Mutating a minibinder against an FDX-ACB domain-containing protein from Devosia

Target sequence: MRDYVDTLSEELIARYKLHLETFMVDLWSSAGMIEFRVGFALRSEHKLHGFTLKVGAEEAITPAERRAVIDAVFLEIEDQLDEAISSNLLELN

Starting minibinder: SRRRLDLPGFDDVEVTDYNLDDPADRAEFREILERALRRLEELGAPFPEPLAPAGDRERRIEVIRRQLALLQ

Predicted starting complex, target first:
């Protein structure tokens, strides 16, 4: 799980290179839940954005199911990034 | 704020957005970062799977410290 998260993080950092000042994803696991804790800052803002995603998926998930969860998490991360970038551009104009 | 994320086969995906201009949210997210940093600093070595940090532990520490500086 962590290795795939790191792979997607490297790809995201490369894709958003011109916009990102910093980016991280941290994982927590407890009581049948997996939590993704995300922090990023855009170079244009020099300001941190933060959010978490909680997933009830700890028990007996296959490698394919685990990958699907991580893919969906990263789609949400990308949506958050895209929205922050768009909002920042509108504010500057 | 909280919202659901629709994921096939998973009913329990919940997103919490933090407003880091709000002092309560800011303090909560700072704690998240501080706990993550403490975990990386205290263990010193890679964790066993699945929680083991992959790749560059020192880079992860630097990123978290940079983000904490933005919250100062």
């Amino acid at each position: 799980m962590r290795d795939y998260v790191d792979t997607l993080s490297e790809e995201l950092i490369a894709r958003y290179k011109l916009h990102l000042e910093t980016f991280m994803v941290d994982l927590w696991s407890s009581a049948g839940m997996i939590e993704f804790r995300v922090g990023f800052a855009l170079r244009s803002e020099h300001k941190l954005h933060g959010f978490t995603l909680k997933v009830g998926a700890e028990e007996a998930i296959t490698p394919a199911e685990r990958r699907a969860v991580i893919d969906a998490v990263f789609l949400e991360i990308e949506d958050q990034l895209d929205e922050a970038i768009s909002s920042n551009l509108l504010e500057l104009n | 704020s909280r919202r659901r994320l629709d994921l096939p086969g998973f009913d329990d995906v919940e997103v919490t957005d933090y407003n880091l201009d709000d002092p309560a949210d800011r303090a909560e997210f700072r704690e998240i970062l501080e706990r993550a940093l403490r975990r990386l600093e205290e263990l010193g070595a890679p964790f066993p799977e699945p929680l083991a940090p992959a790749g560059d532990r020192e880079r992860r520490i630097e990123v978290i410290r940079r983000q904490l500086a933005l919250l100062q």

All structures and effects on binding described here are computed predictions, not laboratory measurements.

The first mutant, L7I/L20M/E49D, is more likely to bind than the starting minibinder, by the model. Binder Ile7 keeps target Ala72 but loses Val69, Met20 keeps target Leu48 but loses His49, and Asp49 just reaches target Arg2. Elsewhere, binder Val15 and Ile64 gain hydrophobic contacts with target Phe51 and Met24. A better overall fit may explain the gain, though no single mutation can be credited. All three are kept, and this becomes the working design.

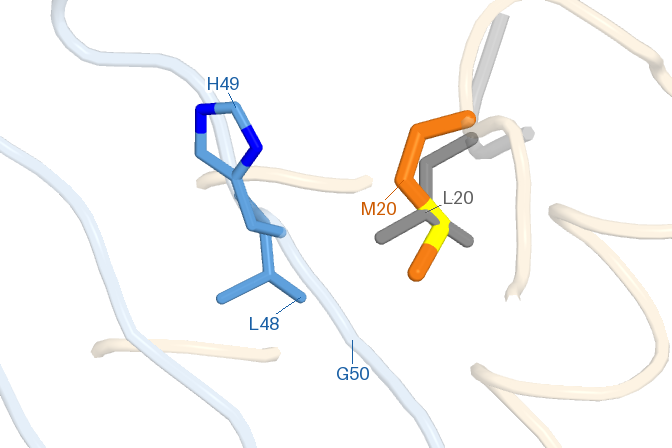
L20M beside target Leu48, His49 and Gly50, with the old side chain gray, the new one orange and target residues blue. Here and below, any dashes link polar atoms that lie close in one sampled model; the description keeps to bonds found in a majority of the models.

With E14Y/D49E, predicted binding is essentially unchanged. Binder residue 14 pairs with target Lys54 through a backbone hydrogen bond, which tyrosine makes just as glutamate does. Either acid at binder position 49 only grazes target Arg2. Neither mutation is kept.

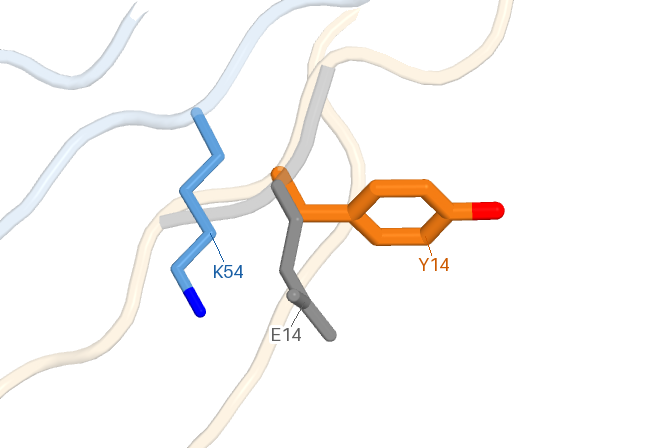
E14Y next to target Lys54.

D17H/D21W/D49S brings a large predicted loss. Binder His17 lies against target Phe51, giving up the aspartate's hydrogen bond to Gln80 as well as its unfavorable closeness to Glu76. Trp21 cannot form the old salt bridge with target Lys47, and Ser49 has no lasting contact. The lost polar interactions may outweigh a new salt bridge between binder Arg60 and target Asp26. The working design stands.

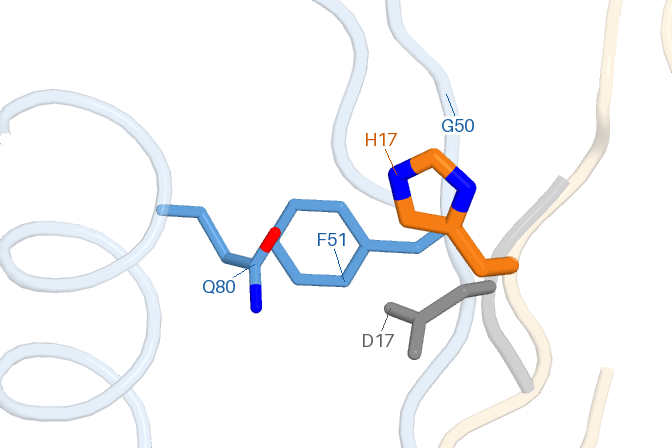
D17H with target Gly50, Phe51 and Gln80.

E14L/L51F/L71P is also far less likely to bind, by the model, which cannot place it reliably on the target. In the working design, binder Glu14 pairs with target Lys54, Leu51 touches Asp3 and Leu71 touches Leu48. Proline may disturb the end of the binder's second helix, but without a dependable structure the cause remains open. The mutant is discarded.

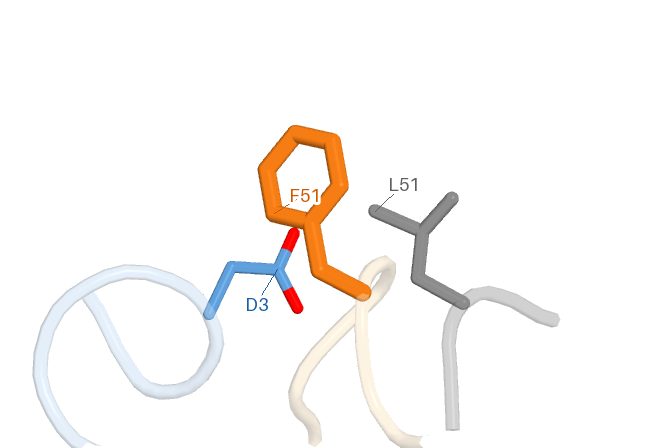
L51F near target Asp3, with the mutant laid onto the earlier design's pose.

R3H/V13M/Q67T is expected to hurt. Binder His3 turns a salt bridge with target Glu76 into a hydrogen bond, while Met13 adds Val73 to its target neighbors Leu53 and Val55. Thr67 touches target Met24 and Leu48 but loses the glutamine's contacts, hydrogen bonds included, with Thr22 and Gly39. Threonine may be too short for this site, and the lost salt bridge could also contribute. None is retained.

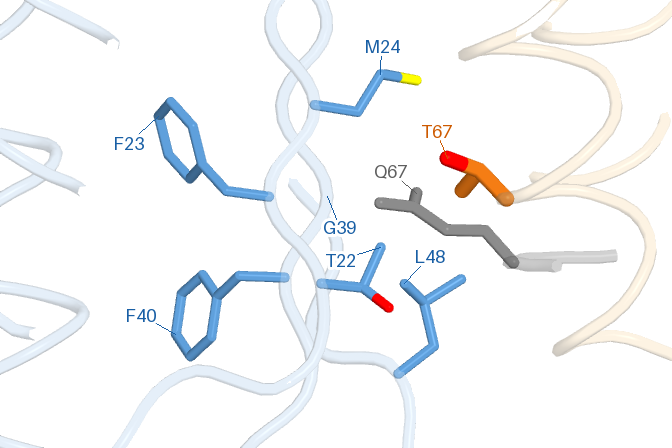
Q67T among target Thr22, Phe23, Met24, Gly39, Phe40 and Leu48.

For V13D/F29T, the predicted loss is large, and no trustworthy complex emerges. Binder Val13 had rested on target Leu53 and Val55, and Phe29 on Leu48 and Gly50. Putting a charge and a small polar group on these nonpolar surfaces probably makes them costly to bury. Both mutations are dropped.

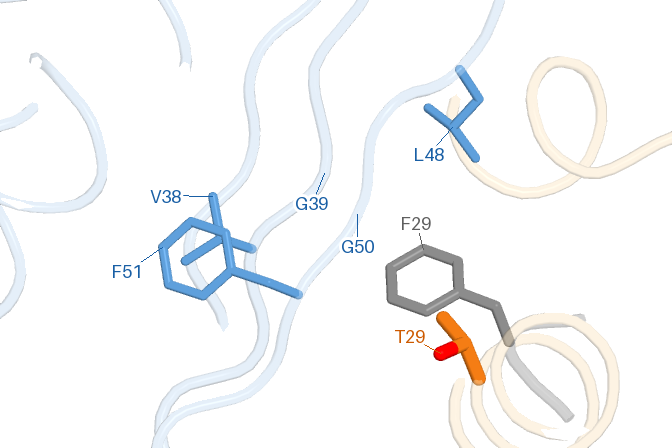
F29T with target Val38, Gly39, Leu48, Gly50 and Phe51, the mutant being laid onto the earlier design's pose.

The modelled interaction gets weaker with E14K/Y18V. Binder Lys14 loses the backbone hydrogen bond to target Lys54, conceivably because two positive side chains now sit close together. Val18 keeps its backbone bond to target Gly50 and its contact with Phe51, but no longer reaches Thr52 as the tyrosine did. Both changes suggest a looser pairing of binder and target strands, and neither is adopted.

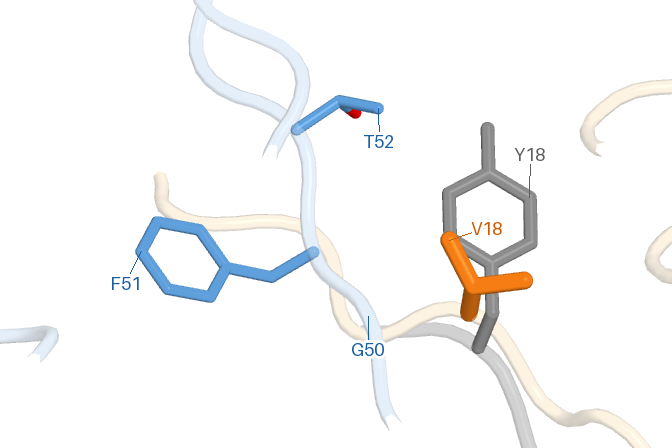
Y18V against target Gly50, Phe51 and Thr52.

I64M/L70T reduces predicted binding. Binder Met64 still meets target Met24, although binder Leu33 and Val63 lose touch with that residue. Thr70 only brushes target His46 and Leu48, which leucine had covered. Thinner hydrophobic packing along the binder's second helix is a plausible cause. The working design stays as it is.

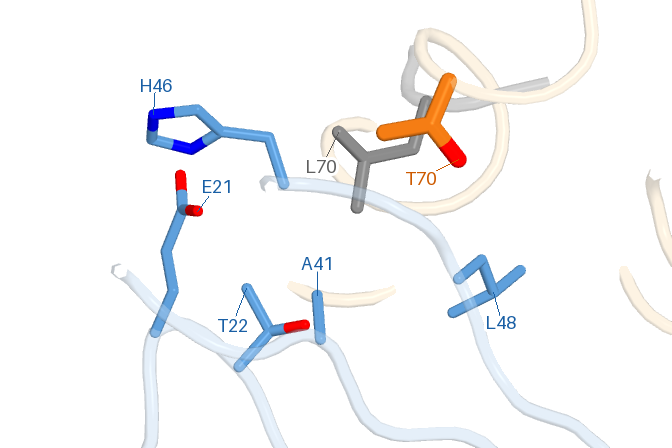
L70T facing target Glu21, Thr22, Ala41, His46 and Leu48.

F29L/L51P gives a predicted loss as well. Binder Leu29 holds on to target Leu48 but not Gly50, and Pro51 gives up the contact with target Asp3. Glycine leaves an open patch on a strand, which a flat phenyl ring may cover better than leucine can, though the proline could share the blame. The pair is set aside.

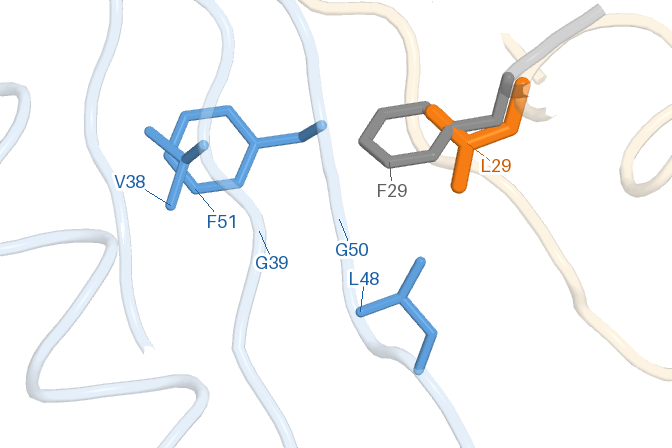
F29L with target Val38, Gly39, Leu48, Gly50 and Phe51.

L70W/L71F is less likely to bind, by the model. Binder Trp70 adds target Ala41 and Lys47 to His46 and Leu48, and Phe71 stays on Leu48. Elsewhere, binder Val15 loses target Phe51 and binder Leu33 loses Met24. The local contacts do not explain the result, though the bulky rings may shift how the binder sits. Both leucines remain.

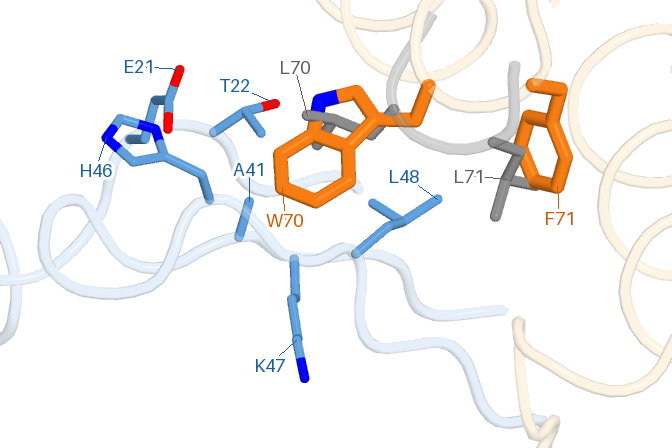
L70W and L71F beside target Glu21, Thr22, Ala41, His46, Lys47 and Leu48.

R39Q/Q67R sharply weakens the modelled interaction. Binder Gln39 still touches target Trp28 but forfeits the salt bridge with Asp26. Arg67 hydrogen-bonds to the backbone of target Met24 and Gly39 and loses Thr22. It also brings a charge into the largely nonpolar site between Met24 and Leu48, with no acidic partner, which may cost more than those bonds return. The mutant is not carried forward.

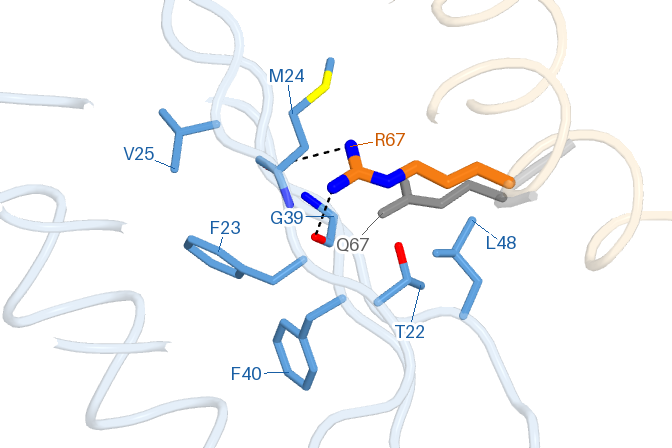
Q67R among target Thr22, Phe23, Met24, Val25, Gly39, Phe40 and Leu48.

R35H/P46L is expected to help. Binder Arg35 had sat close to the like charge of target Arg37, whereas the mostly neutral His35 hydrogen-bonds to that arginine and lies against Trp28. Exchanging repulsion for attraction is the likeliest explanation, even as binder Leu33 and Ile64 lose target Met24. Binder residue 46 has no stable target contact before or after, but leucine could matter through the first helix, which it may suit better than proline. Both mutations join the working design.

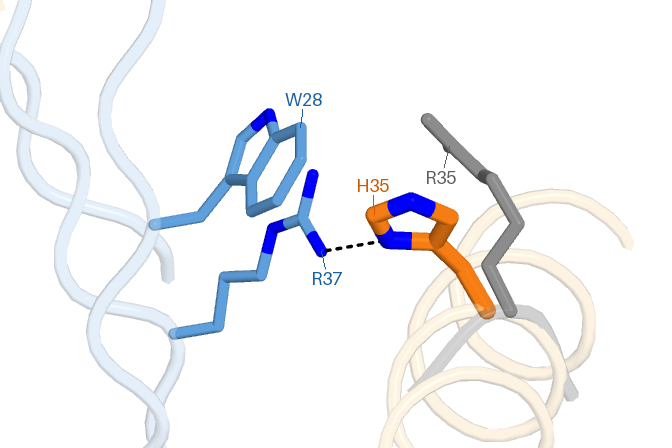
R35H beside target Trp28 and Arg37.

Against this new working design, L5V/F29W/R60M shows reduced predicted binding. Binder Val5 loses a marginal contact with target Leu53. Trp29 spreads over target Arg37, Val38, Gly50, Phe51 and Thr52 but leaves Gly39 and Leu48. Met60 trades the salt bridge with target Asp6, along with repulsion from Arg2, for contact with Met24. The displaced ring or the missing salt bridge could be responsible, and the mutations are left behind.

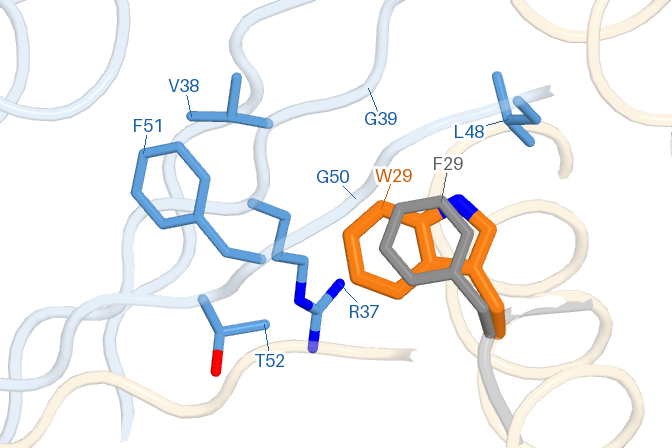
F29W with target Arg37, Val38, Gly39, Leu48, Gly50, Phe51 and Thr52.

A36I/Q67M makes no appreciable difference to predicted binding. Binder Ile36 extends beyond target Asp26 to Met24 and Arg37. Met67 lacks the glutamine's hydrogen bonds but fills the same site, touching target Thr22, Phe23, Met24, Gly39 and Leu48. Extra packing seems to offset the lost bonds. Read alongside the threonine and arginine mutants, this suggests that the site suits a long, uncharged side chain. The working design is retained.

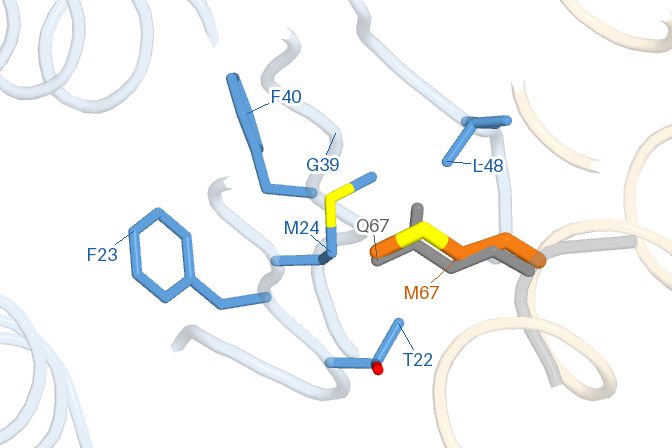
Q67M among target Thr22, Phe23, Met24, Gly39, Phe40 and Leu48.

D17E/M20L/L70R is expected to hurt severely, and its position on the target becomes uncertain. Leucine at binder position 20 merely restores the starting residue. The longer Glu17 might press its charge closer to target Glu76, while Arg70 places a charge where leucine covered target His46 and Leu48, near the positive Lys47. Both explanations are conjecture, and the mutant is abandoned.

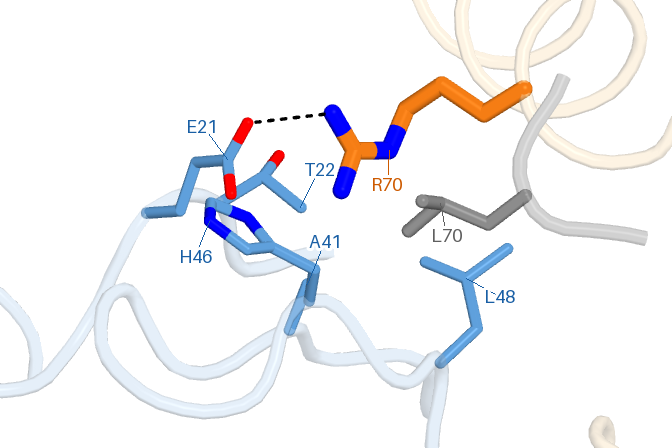
L70R with target Glu21, Thr22, Ala41, His46 and Leu48.

D12N/L71R results in a predicted loss. Binder residue 12 only skims target Lys54, Val55 and Gly56 in either form. Arg71 gives up the hydrophobic contact with target Leu48 and instead grazes Lys47, a like charge. That exchange is the more visible cause, although removing the acid near Lys54 might also count. Neither change is taken up.

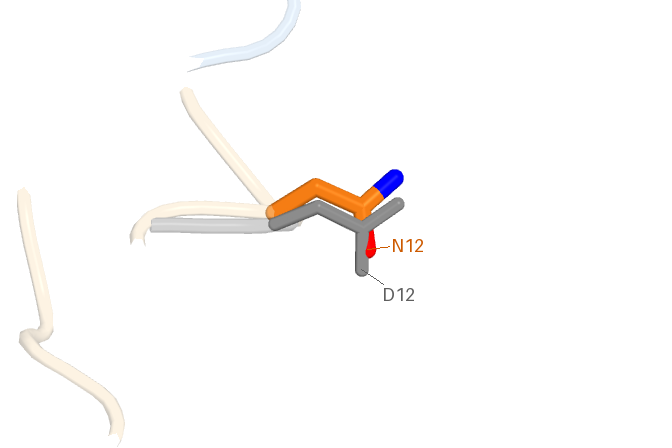
D12N, with no target residue close enough to be drawn.

With L5P/E14D/R60P, predicted binding falls steeply and the model finds no convincing arrangement. Proline enters the binder's first strand and second helix, where it cannot donate a backbone hydrogen bond, and Pro60 also removes the arginine that paired with target Asp6. Aspartate is a poor strand former and may unsettle the pairing with target Lys54. Damage to the binder's fold is a reasonable guess. All three are rejected.

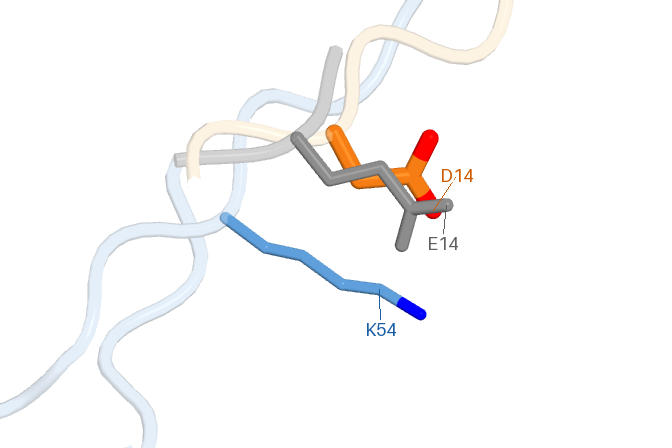
E14D next to target Lys54.

I7V/R39Y/R66V leaves the modelled interaction about as strong as before. Binder Val7 touches target Ala68, Val69 and Ala72 just as isoleucine does. Tyr39 stays on target Trp28, losing the salt bridge to Asp26 and the hydrogen bond to the Leu27 backbone, but also the repulsion from Arg37. Val66 settles against target Thr22. These changes may cancel, so the salt bridge appears dispensable in this setting. The working design does not change.

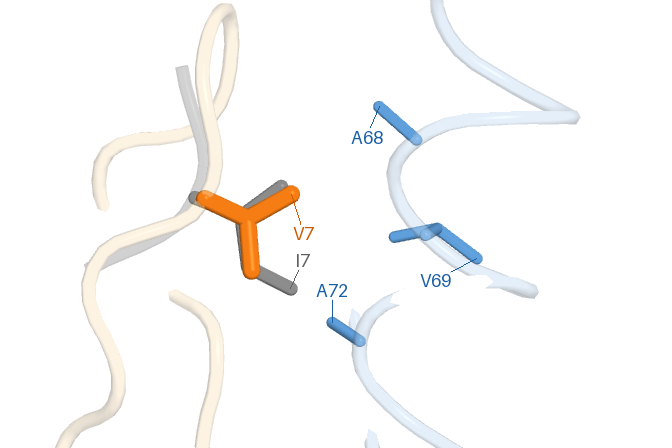
I7V against target Ala68, Val69 and Ala72.

L5I/D21M/L70M is about as likely to bind as the working design, by the model. Binder Ile5 remains at the fringe of the interface, and Met21 loses the salt bridge to target Lys47. Met70 keeps target His46 and Leu48 and adds Thr22 and Ala41. Either the exposed salt bridge is worth little or the flexible methionine at position 70 compensates for it. These mutations are not kept.

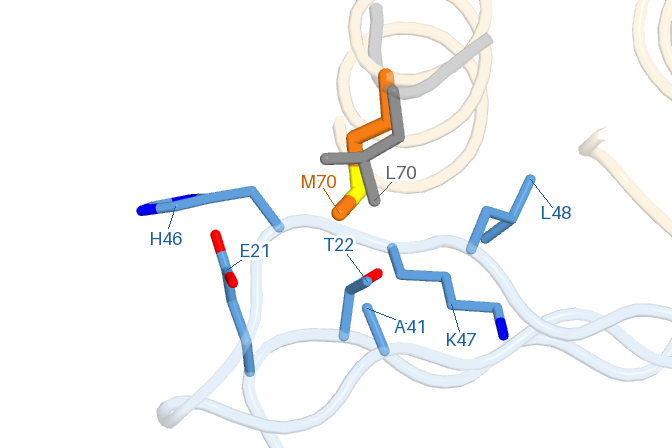
L70M with target Glu21, Thr22, Ala41, His46, Lys47 and Leu48.

The best design overall carries L7I/L20M/R35H/P46L/E49D. It has a confidently modelled interface and a large predicted gain over the starting minibinder.

Final minibinder: SRRRLDIPGFDDVEVTDYNMDDPADRAEFREILEHALRRLEELGALFPDPLAPAGDRERRIEVIRRQLALLQ

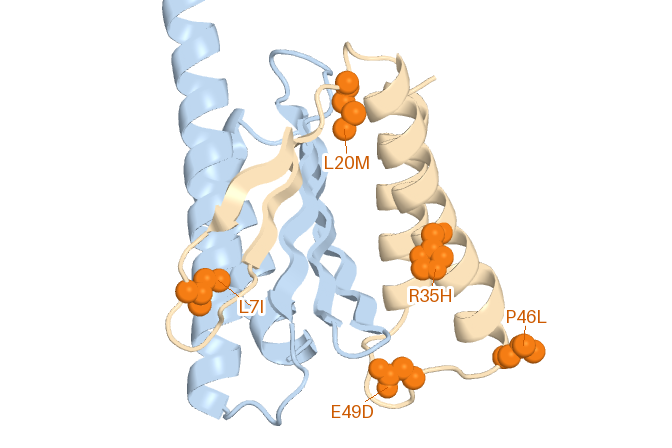
The whole final complex, with the target pale blue, the binder pale orange and side chains that differ from the start as orange spheres.

For this target, the predictions favor a binder strand that pairs with target Gly50, Thr52 and Lys54 through the backbone of binder residues 18, 16 and 14. Position 14 accepts glutamate or tyrosine, and tyrosine at 18 adds broad side-chain contact. Hydrophobic residues at binder positions 7, 10, 13 and 15 cover target Phe51, Leu53, Val55 and the helix around Val69.

Target Leu48 is the hub of a second patch, ringed by binder residues 20, 29, 67, 70 and 71. Here the predictions favor methionine at 20, phenylalanine at 29, glutamine or methionine at 67, leucine or methionine at 70 and leucine at 71. Near target Trp28 and Arg37, they favor a neutral hydrogen-bonding residue such as His35. Binder Arg3, Asp17 and Arg60 supply polar links to target Glu76, Gln80 and Asp6 that seem worth preserving, while the salt bridges from binder positions 21 and 39 appear replaceable.

The predictions disfavor charges on the hydrophobic patches, side chains markedly smaller or bulkier around target Leu48, and new prolines in the binder's strands or helices. Because every mutant combines mutations, these preferences are inferences from the pattern of results rather than isolated effects.